The target was the ribosome maturation factor RimM from Candidatus Portiera aleyrodidarum.

Target sequence: MGIITKTYGVKGWVKIYSYTTPICNIIDYSRLWILEIKGKNIYFKVKHIYLVNRFILVQLNGIKTREKAKAIIGSLIKLPNKILPKLPKGEYYWYQLEKLNVFNKEKKYIGKVNYIFVTGANDVLVVNNKKNSKEYLLPTSVINNVDIIKGIIIVN

Starting minibinder sequence: SLSKKEQRKIIDKGIKDMEKEFKKLKNDPFYKRVKRLSEIAKEQADLNIFLNIIAPGIKVFKDLQ

Predicted structure:
């Protein structure tokens, strides 16, 4: 699924190169990773994960210093042989929202989801409107309805 | 209740403070993303997005250093 390429900062965060296509799929598949370290598979819980464009930052549980993070550079990332849990109605993995078209409740076109800035409970859609070359920030809290099949998000 | 002008002013100060604090990291991809988002929030005059969503991301970035 990917490889740990280098440390990031002093508090145990690491940079990831993902082999998945699209690269963001590694974020969506698991909160539990298997790292292959010197031929042994060791399980780690993903504590925090951020995708900023093609730049993936991860903090693993128990890896809280640069020294511990350095020790896992070059480790291959494997996912458990399990499918992502199905979410309750009205909840979505953020990869499902990418590239969807955004309209307001009056059916005015706002743009297409470029990416999501994830901070936990307070995520932001970054919506690009190619007709006016503008980007808009929409909190995920303003999403009224999502239709994955039609590829539409309606916001309040 | 702050006017849009007042909201932009507060966001702009936040951007300038961020630029000063992270001067050595101006080419860092995460920093560039947060700065771009902050500029969009300023253009929208949306202080709530800046304070409650973008700024917490800045705190994480500071903690990474």
């Amino acid at each position: 699924m990917g490889i740990i390429t280098k440390t990031y900062g002093v508090k145990g965060w690491v940079k990831i190169y993902s082999y998945t296509t699209p690269i963001c799929n590694i974020i969506d598949y698991s909160r539990l990773w298997i790292l292959e370290i010197k031929g042994k598979n060791i399980y780690f819980k993903v504590k925090h994960i951020y995708l900023v464009n093609r730049f993936i930052l991860v903090q693993l549980n128990g890896i809280k210093t640069r020294e511990k993070a350095k020790a896992i550079i070059g480790s291959l990332i494997k996912l458990p042989n399990k499918i992502l849990p199905k979410l309750p109605k009205g909840e979505y993995y953020w990869y499902q929202l990418e590239k969807l078209n955004v309209f307001n409740k009056e059916k005015k076109y706002i743009g297409k989801v470029n990416y999501i800035f994830v901070t936990g409970a307070n995520d932001v859609l970054v919506v690009n409107n190619k007709k006016n070359s503008k980007e808009y920030l929409l909190p995920t809290s303003v999403i009224n309805n999502v239709d994955i099949i039609k590829g539409i998000i309606i916001v309040n | 209740s702050l006017s849009k002008k007042e909201q932009r002013k507060i966001i702009d100060k936040g951007i300038k403070d961020m630029e000063k604090e992270f001067k050595k990291l101006k080419n860092d991809p995460f920093y560039k993303r947060v700065k771009r988002l902050s500029e969009i929030a300023k253009e929208q005059a949306d202080l709530n997005i800046f304070l409650n969503i973008i700024a917490p991301g800045i705190k994480v970035f500071k903690d990474l250093q």

All structures and changes in binding described here were computed, and none was measured.

The first variant combined V34I, I53L and L64F. In the starting design, which served as the reference, Val34 in helix 2 rested on target Phe117. In helix 3, Ile53 contacted target Phe117, Asn122 and Val124, while Leu64 lay against target Tyr8 and Trp13 and made a backbone hydrogen bond with Val10. The swaps were predicted to destabilize the complex. No reliable binding mode emerged, but since hydrophobic character was retained, a poorer fit in size or shape was plausible.

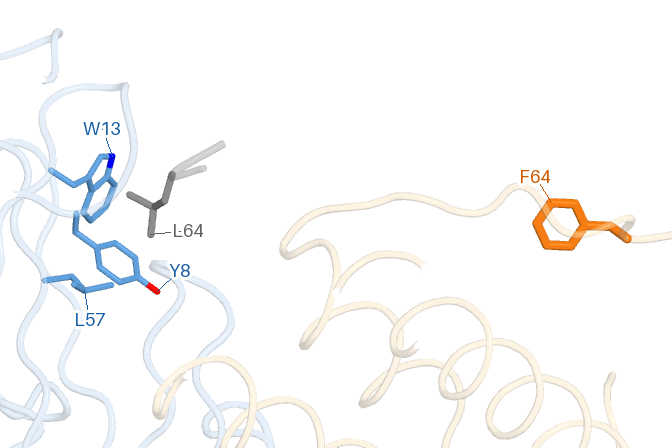
L64F near target Tyr8, Trp13 and Leu57, overlaid on the reference pose, with the old side chain gray, the new one orange and target residues blue. Dashes in these pictures mark polar contacts in a single prediction; the text goes by what most predictions agree on, which may be fewer bonds.

The next swaps were A41H, Q44K and G57A. Binder Ala41 and Gly57 only grazed target Leu137 and Thr119, respectively, whereas Gln44 in helix 2 lay against target Tyr136 and Leu137 and hydrogen-bonded to the Leu137 backbone. This variant came out behind in the prediction. Its placement was uncertain; lysine may have replaced the amide poorly, or the other enlarged side chains may have crowded the interface.

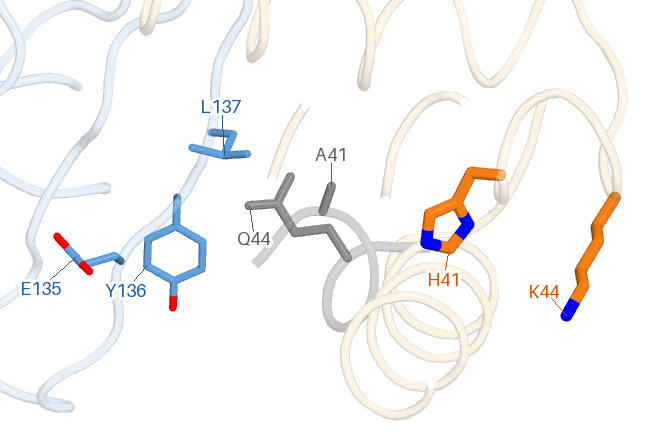
Q44K and A41H near target Glu135, Tyr136 and Leu137, overlaid on the reference pose.

Q44N shortened that same amide side chain, and I54A trimmed a helix 3 residue in marginal contact with target Phe117 and Leu137. Together they were expected to reduce affinity. The model found no dependable pose. Asparagine may have been too short to reach the target backbone, although alanine could also have weakened the binder's own packing.

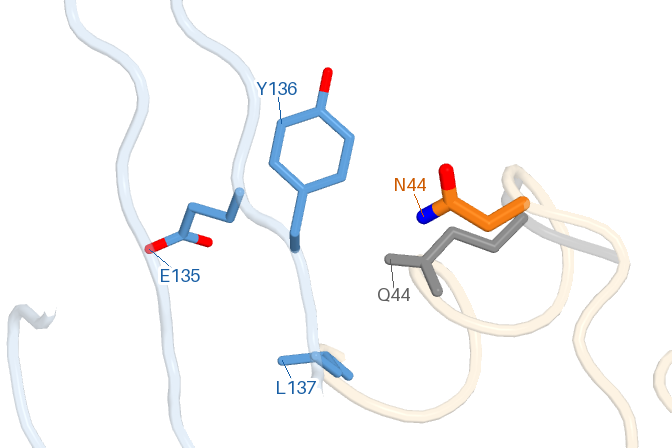
Q44N beside target Glu135, Tyr136 and Leu137.

F30R, R33E and L37M ran along one face of helix 2. Binder Phe30 had contacted target Val52, and Leu37 target Phe117; Arg33 had touched target Val52, Asn53 and Tyr115, hydrogen-bonding to the last. The prediction placed this variant behind the reference. With no trustworthy pose, blame could not be assigned, though a charged arginine seemed ill suited to the nonpolar surface at target Val52.

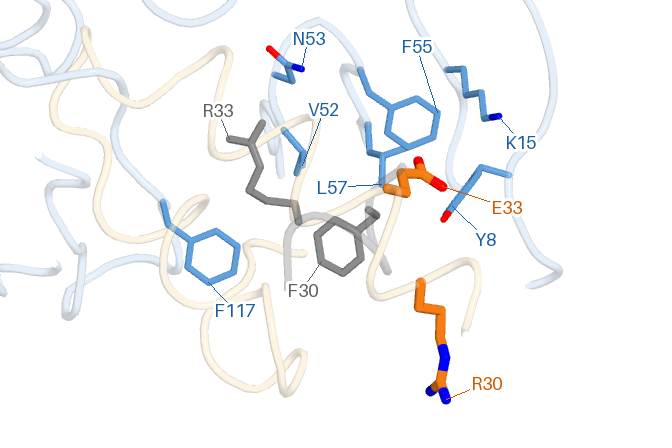
F30R and R33E near target Tyr8, Val52, Asn53, Phe55 and Phe117, overlaid on the reference pose.

Another variant carried D28L, I40T and F61Y. Target Tyr8 had formed a hydrogen bond with binder Asp28, in the loop before helix 2, and had packed against Phe61 in helix 3. Binder Ile40 had spanned target Glu135, Tyr136 and Leu137. A less stable complex was predicted. The arrangement was unresolved, but leucine could not have kept the side-chain hydrogen bond, and threonine offered less nonpolar surface than isoleucine.

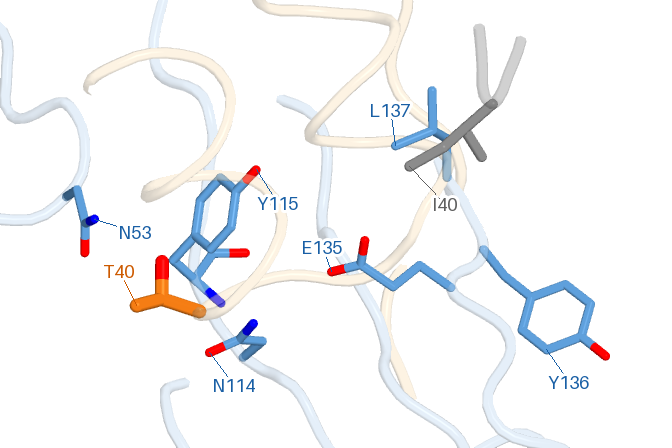
I40T near target Glu135, Tyr136 and Leu137, overlaid on the reference pose.

R33H and Q44V altered the helix 2 residues that hydrogen-bonded to target Tyr115 and the Leu137 backbone. The pair was expected to reduce affinity, and the binder could not be placed with confidence. Valine has no polar side-chain group and histidine has less reach than arginine, so both bonds may have been lost.

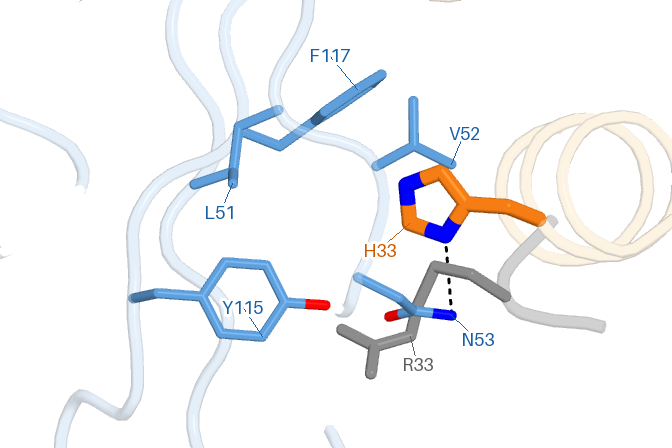
R33H beside target Val52, Asn53, Tyr115 and Phe117.

D63R and L64Y lay at the end of helix 3, where Asp63 brushed target Lys11 and Leu64 contacted target Tyr8, Val10 and Trp13. Predicted affinity was essentially unchanged. Arg63 only skimmed target Lys11 and His48. Tyr64 packed against target Lys11 and Trp13 but gave up the Tyr8 contact and the Val10 backbone bond, while binder Arg33 lost contact with target Val52. Gains and losses apparently balanced, and the reference was kept.

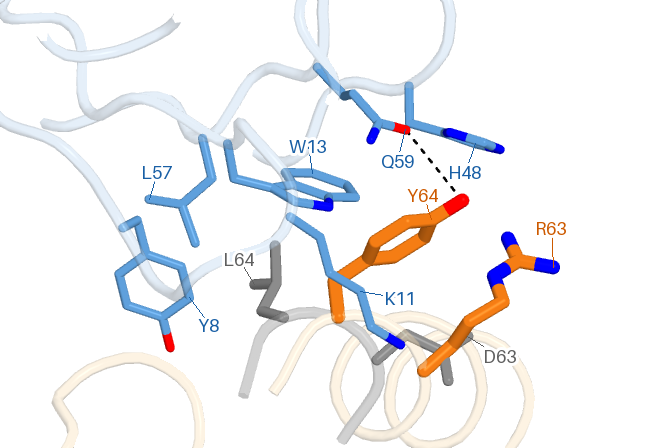
L64Y and D63R near target Tyr8, Lys11, Trp13 and His48.

F30G, L37K and F61V replaced hydrophobic binder residues that rested on target Val52, Phe117 and Tyr8, respectively. In the prediction, this combination came out behind. No convincing pose was obtained. Removing two aromatic rings and bringing a charge toward target Phe117 probably eroded nonpolar packing, and glycine may also have loosened helix 2.

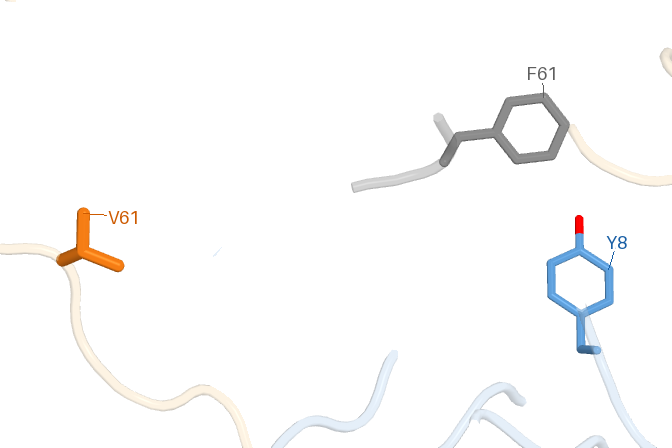
F61V near target Tyr8, overlaid on the reference pose.

E21K, N52D and K59Y involved residues with little hold on the target. Glu21 in helix 1 and Lys59 in helix 3 had no persistent contact, and Asn52 only grazed target Asn122. The variant was predicted to stabilize the complex greatly and became the reference. Asp52 now packed against target Asn122 and Tyr59 against target Trp13 and His48, while Lys21 made no lasting contact. Binder Phe30, Leu37 and Ile49 gained contacts with target Phe117, Leu137 and Val124, respectively; Ile53 lost target Asn122 and Val124, and Leu64 lost Trp13. The gain may have reflected this broader reseating, and no single swap could be credited.

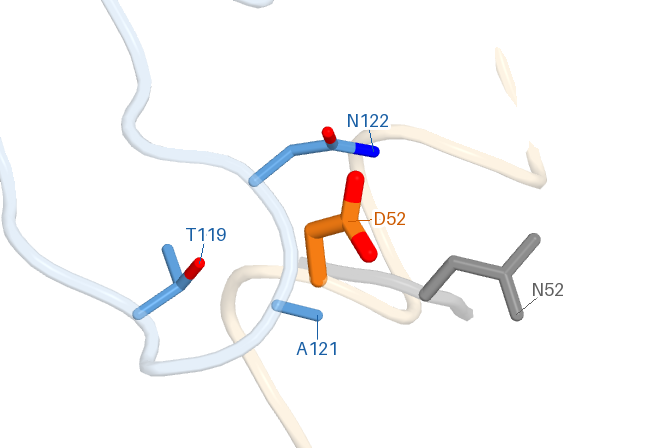
N52D beside target Thr119, Ala121 and Asn122.

R33E, Y59K and Q65L were then applied to that design. Binder Arg33 had lain against target Val52 and Tyr115, with hydrogen bonds to Asn53 and the Leu51 backbone. Tyr59 had contacted target Trp13 and His48, and the terminal Gln65 had brushed target Val10. These swaps were expected to enhance affinity, and all were carried forward. Glu33 packed against target Val52 and Asn53 and hydrogen-bonded to Tyr115, Lys59 hydrogen-bonded to target His48, and Leu65 remained peripheral. Binder Phe30 and Val60 gained contact with target Tyr8, although Phe30 left Phe117. Position 33 thus seemed to accept either charge, suggesting that the earlier setback with R33E owed more to its companion swaps or background.

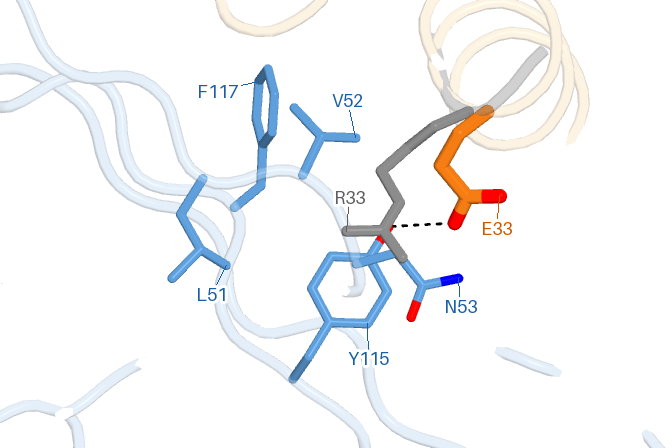
R33E beside target Leu51, Val52, Asn53, Tyr115 and Phe117.

The following variant contained R36Y, V60G and L64A. Binder Arg36 had formed a salt bridge with target Glu135, Val60 had nestled among target Tyr8, Trp13 and Tyr50, and Leu64 had touched target Tyr8. It came out far behind in the prediction. Although no pose was dependable, tyrosine could not have kept the salt bridge, and the smaller residues probably left the target's aromatic patch poorly covered.

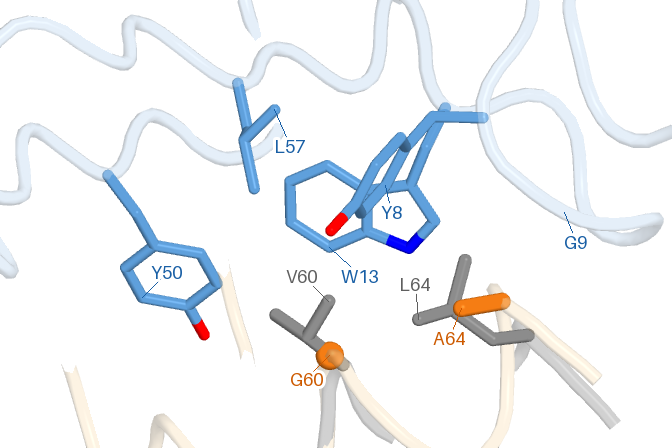
V60G and L64A near target Tyr8, Trp13 and Tyr50, overlaid on the reference pose.

P29Y, Q44F and D63V touched separate parts of the interface. Pro29, at the start of helix 2, had rested on target Phe55, and Gln44 had retained its bond to the target Leu137 backbone. Binder Asp63 had by then settled against target Lys11 and Trp13, with a hydrogen bond to Trp13 and a backbone bond to Val10. A large loss of affinity was expected. The binding mode was unresolved; the loss of polar groups at positions 44 and 63 was one possible cause, and added aromatic bulk another.

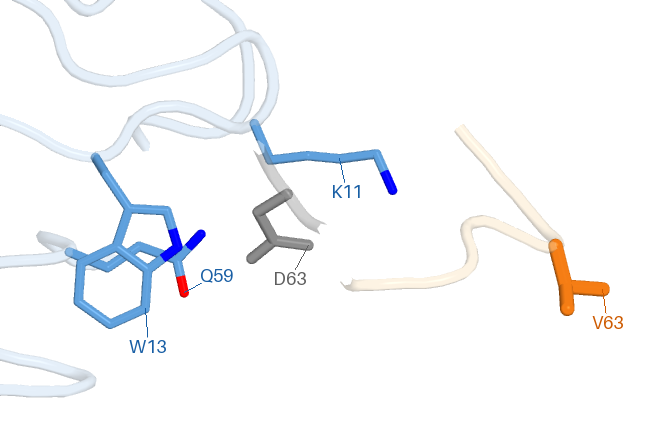
D63V near target Lys11, Trp13 and Gln59, overlaid on the reference pose.

D28M, F30H and L64Q surrounded target Tyr8. Binder Asp28 had hydrogen-bonded to it, Leu64 had leaned on it, and Phe30 had contacted it along with target Val52 and Leu57. The swaps were predicted to destabilize the complex. All the new residues still touched Tyr8; His30 also hydrogen-bonded to it and reached target Phe55, and Gln64 bonded to the target Gly9 backbone. However, position 30 lost target Val52 and Leu57, Pro29 lost Phe55, and Gln44 lost Tyr136. The new hydrogen bonds, and an added contact between Glu33 and target Tyr115, apparently did not repay the lost packing.

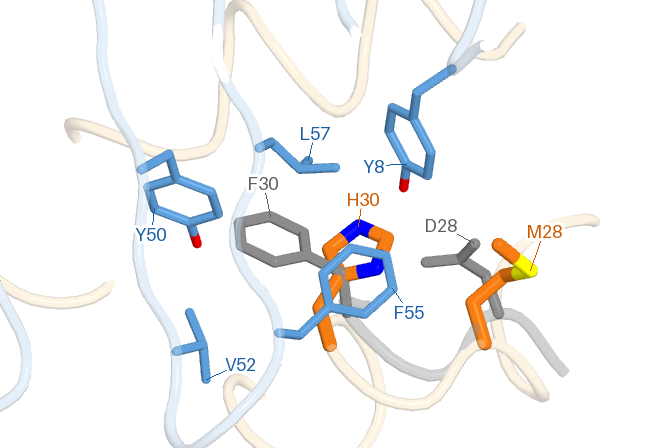
F30H and D28M near target Tyr8, Val52, Phe55 and Leu57.

F30V and V60I resized two hydrophobic binder residues. Phe30 had contacted target Tyr8, Val52 and Leu57, and Val60 target Tyr8, Trp13 and Tyr50. This pair came out ahead in the prediction and became the reference. Val30 kept the earlier partners and added target Phe55, while Ile60 exchanged target Trp13 for Leu57; binder Gln44 lost contact with target Tyr136. Shrinking one side chain while enlarging the other may have improved their joint fit around target Tyr8 and Leu57.

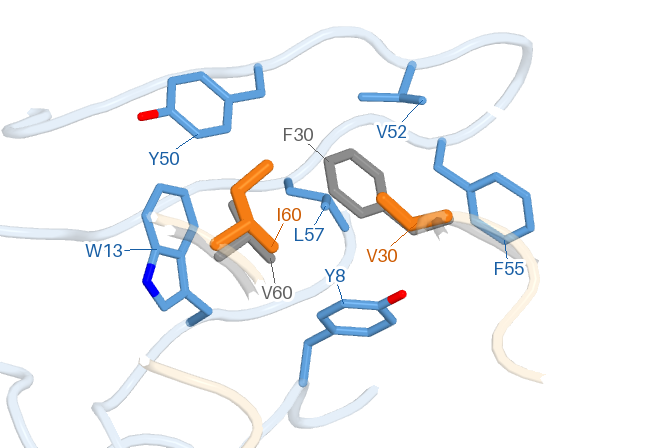
F30V and V60I among target Tyr8, Trp13, Tyr50, Val52, Phe55 and Leu57.

K5E, L51I and K59Y came next. Binder Lys5 in helix 1 and Leu51 in helix 3 had no persistent target contact, and Lys59 only brushed target His48 and Tyr50. Strong destabilization of the complex was predicted, with no reliable pose. The former contacts did not explain this, particularly as Tyr59 had appeared in an earlier reference.

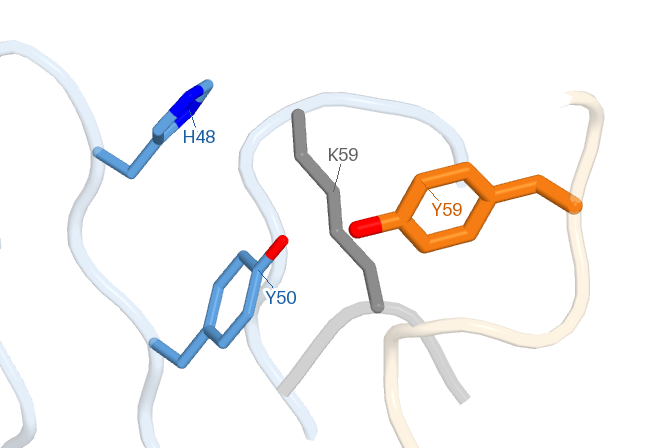
K59Y near target His48 and Tyr50, overlaid on the reference pose.

K59Y was also combined with R8K and F50Y. Binder Lys59 lay at the edge of target His48 and Tyr50, while Arg8 in helix 1 and Phe50 in helix 3 made no lasting target contact. The variant was expected to reduce affinity sharply and could not be placed confidently. Tyrosine at position 59 may have suited this background poorly, or the accompanying swaps may have disturbed the binder's fold.

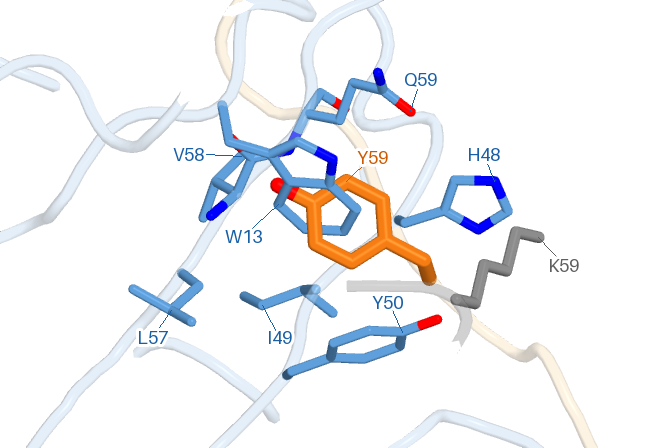
K59Y near target Trp13, His48 and Tyr50, overlaid on the reference pose.

The best design carried E21K, F30V, R33E, N52D, V60I and Q65L. It came out far ahead of the start in the prediction, with a confidently modelled interface.

Final sequence: SLSKKEQRKIIDKGIKDMEKKFKKLKNDPVYKEVKRLSEIAKEQADLNIFLDIIAPGIKIFKDLL

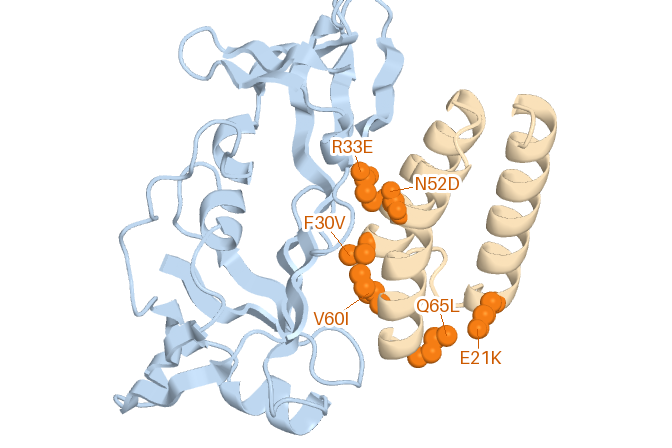
The final complex, with the target pale blue, the binder pale orange and side chains differing from the start as orange spheres.

Overall, the predictions favored nonpolar packing from helices 2 and 3 over two target patches. Binder Pro29, Val30, Ile60 and Leu64 covered the patch formed by target Tyr8, Tyr50, Val52, Phe55 and Leu57, with valine at 30 and isoleucine at 60 the preferred pairing. Binder Leu37, Ile40, Ile49 and Ile53 supplied aliphatic side chains around target Phe117, Val124 and Leu137, and Pro56 lay between the patches.

The favored design bordered this packing with polar contacts: binder Asp28 to target Tyr8, Glu33 to Tyr115, Arg36 to Glu135, Gln44 to the Leu137 backbone, Asp52 to Asn122, and Asp63 to Trp13. The predictions disfavored variants that replaced Gln44, put glycine or polar residues at the hydrophobic positions, or added Tyr59 to the final design. Because swaps always came in groups, these preferences remained inferences about individual positions.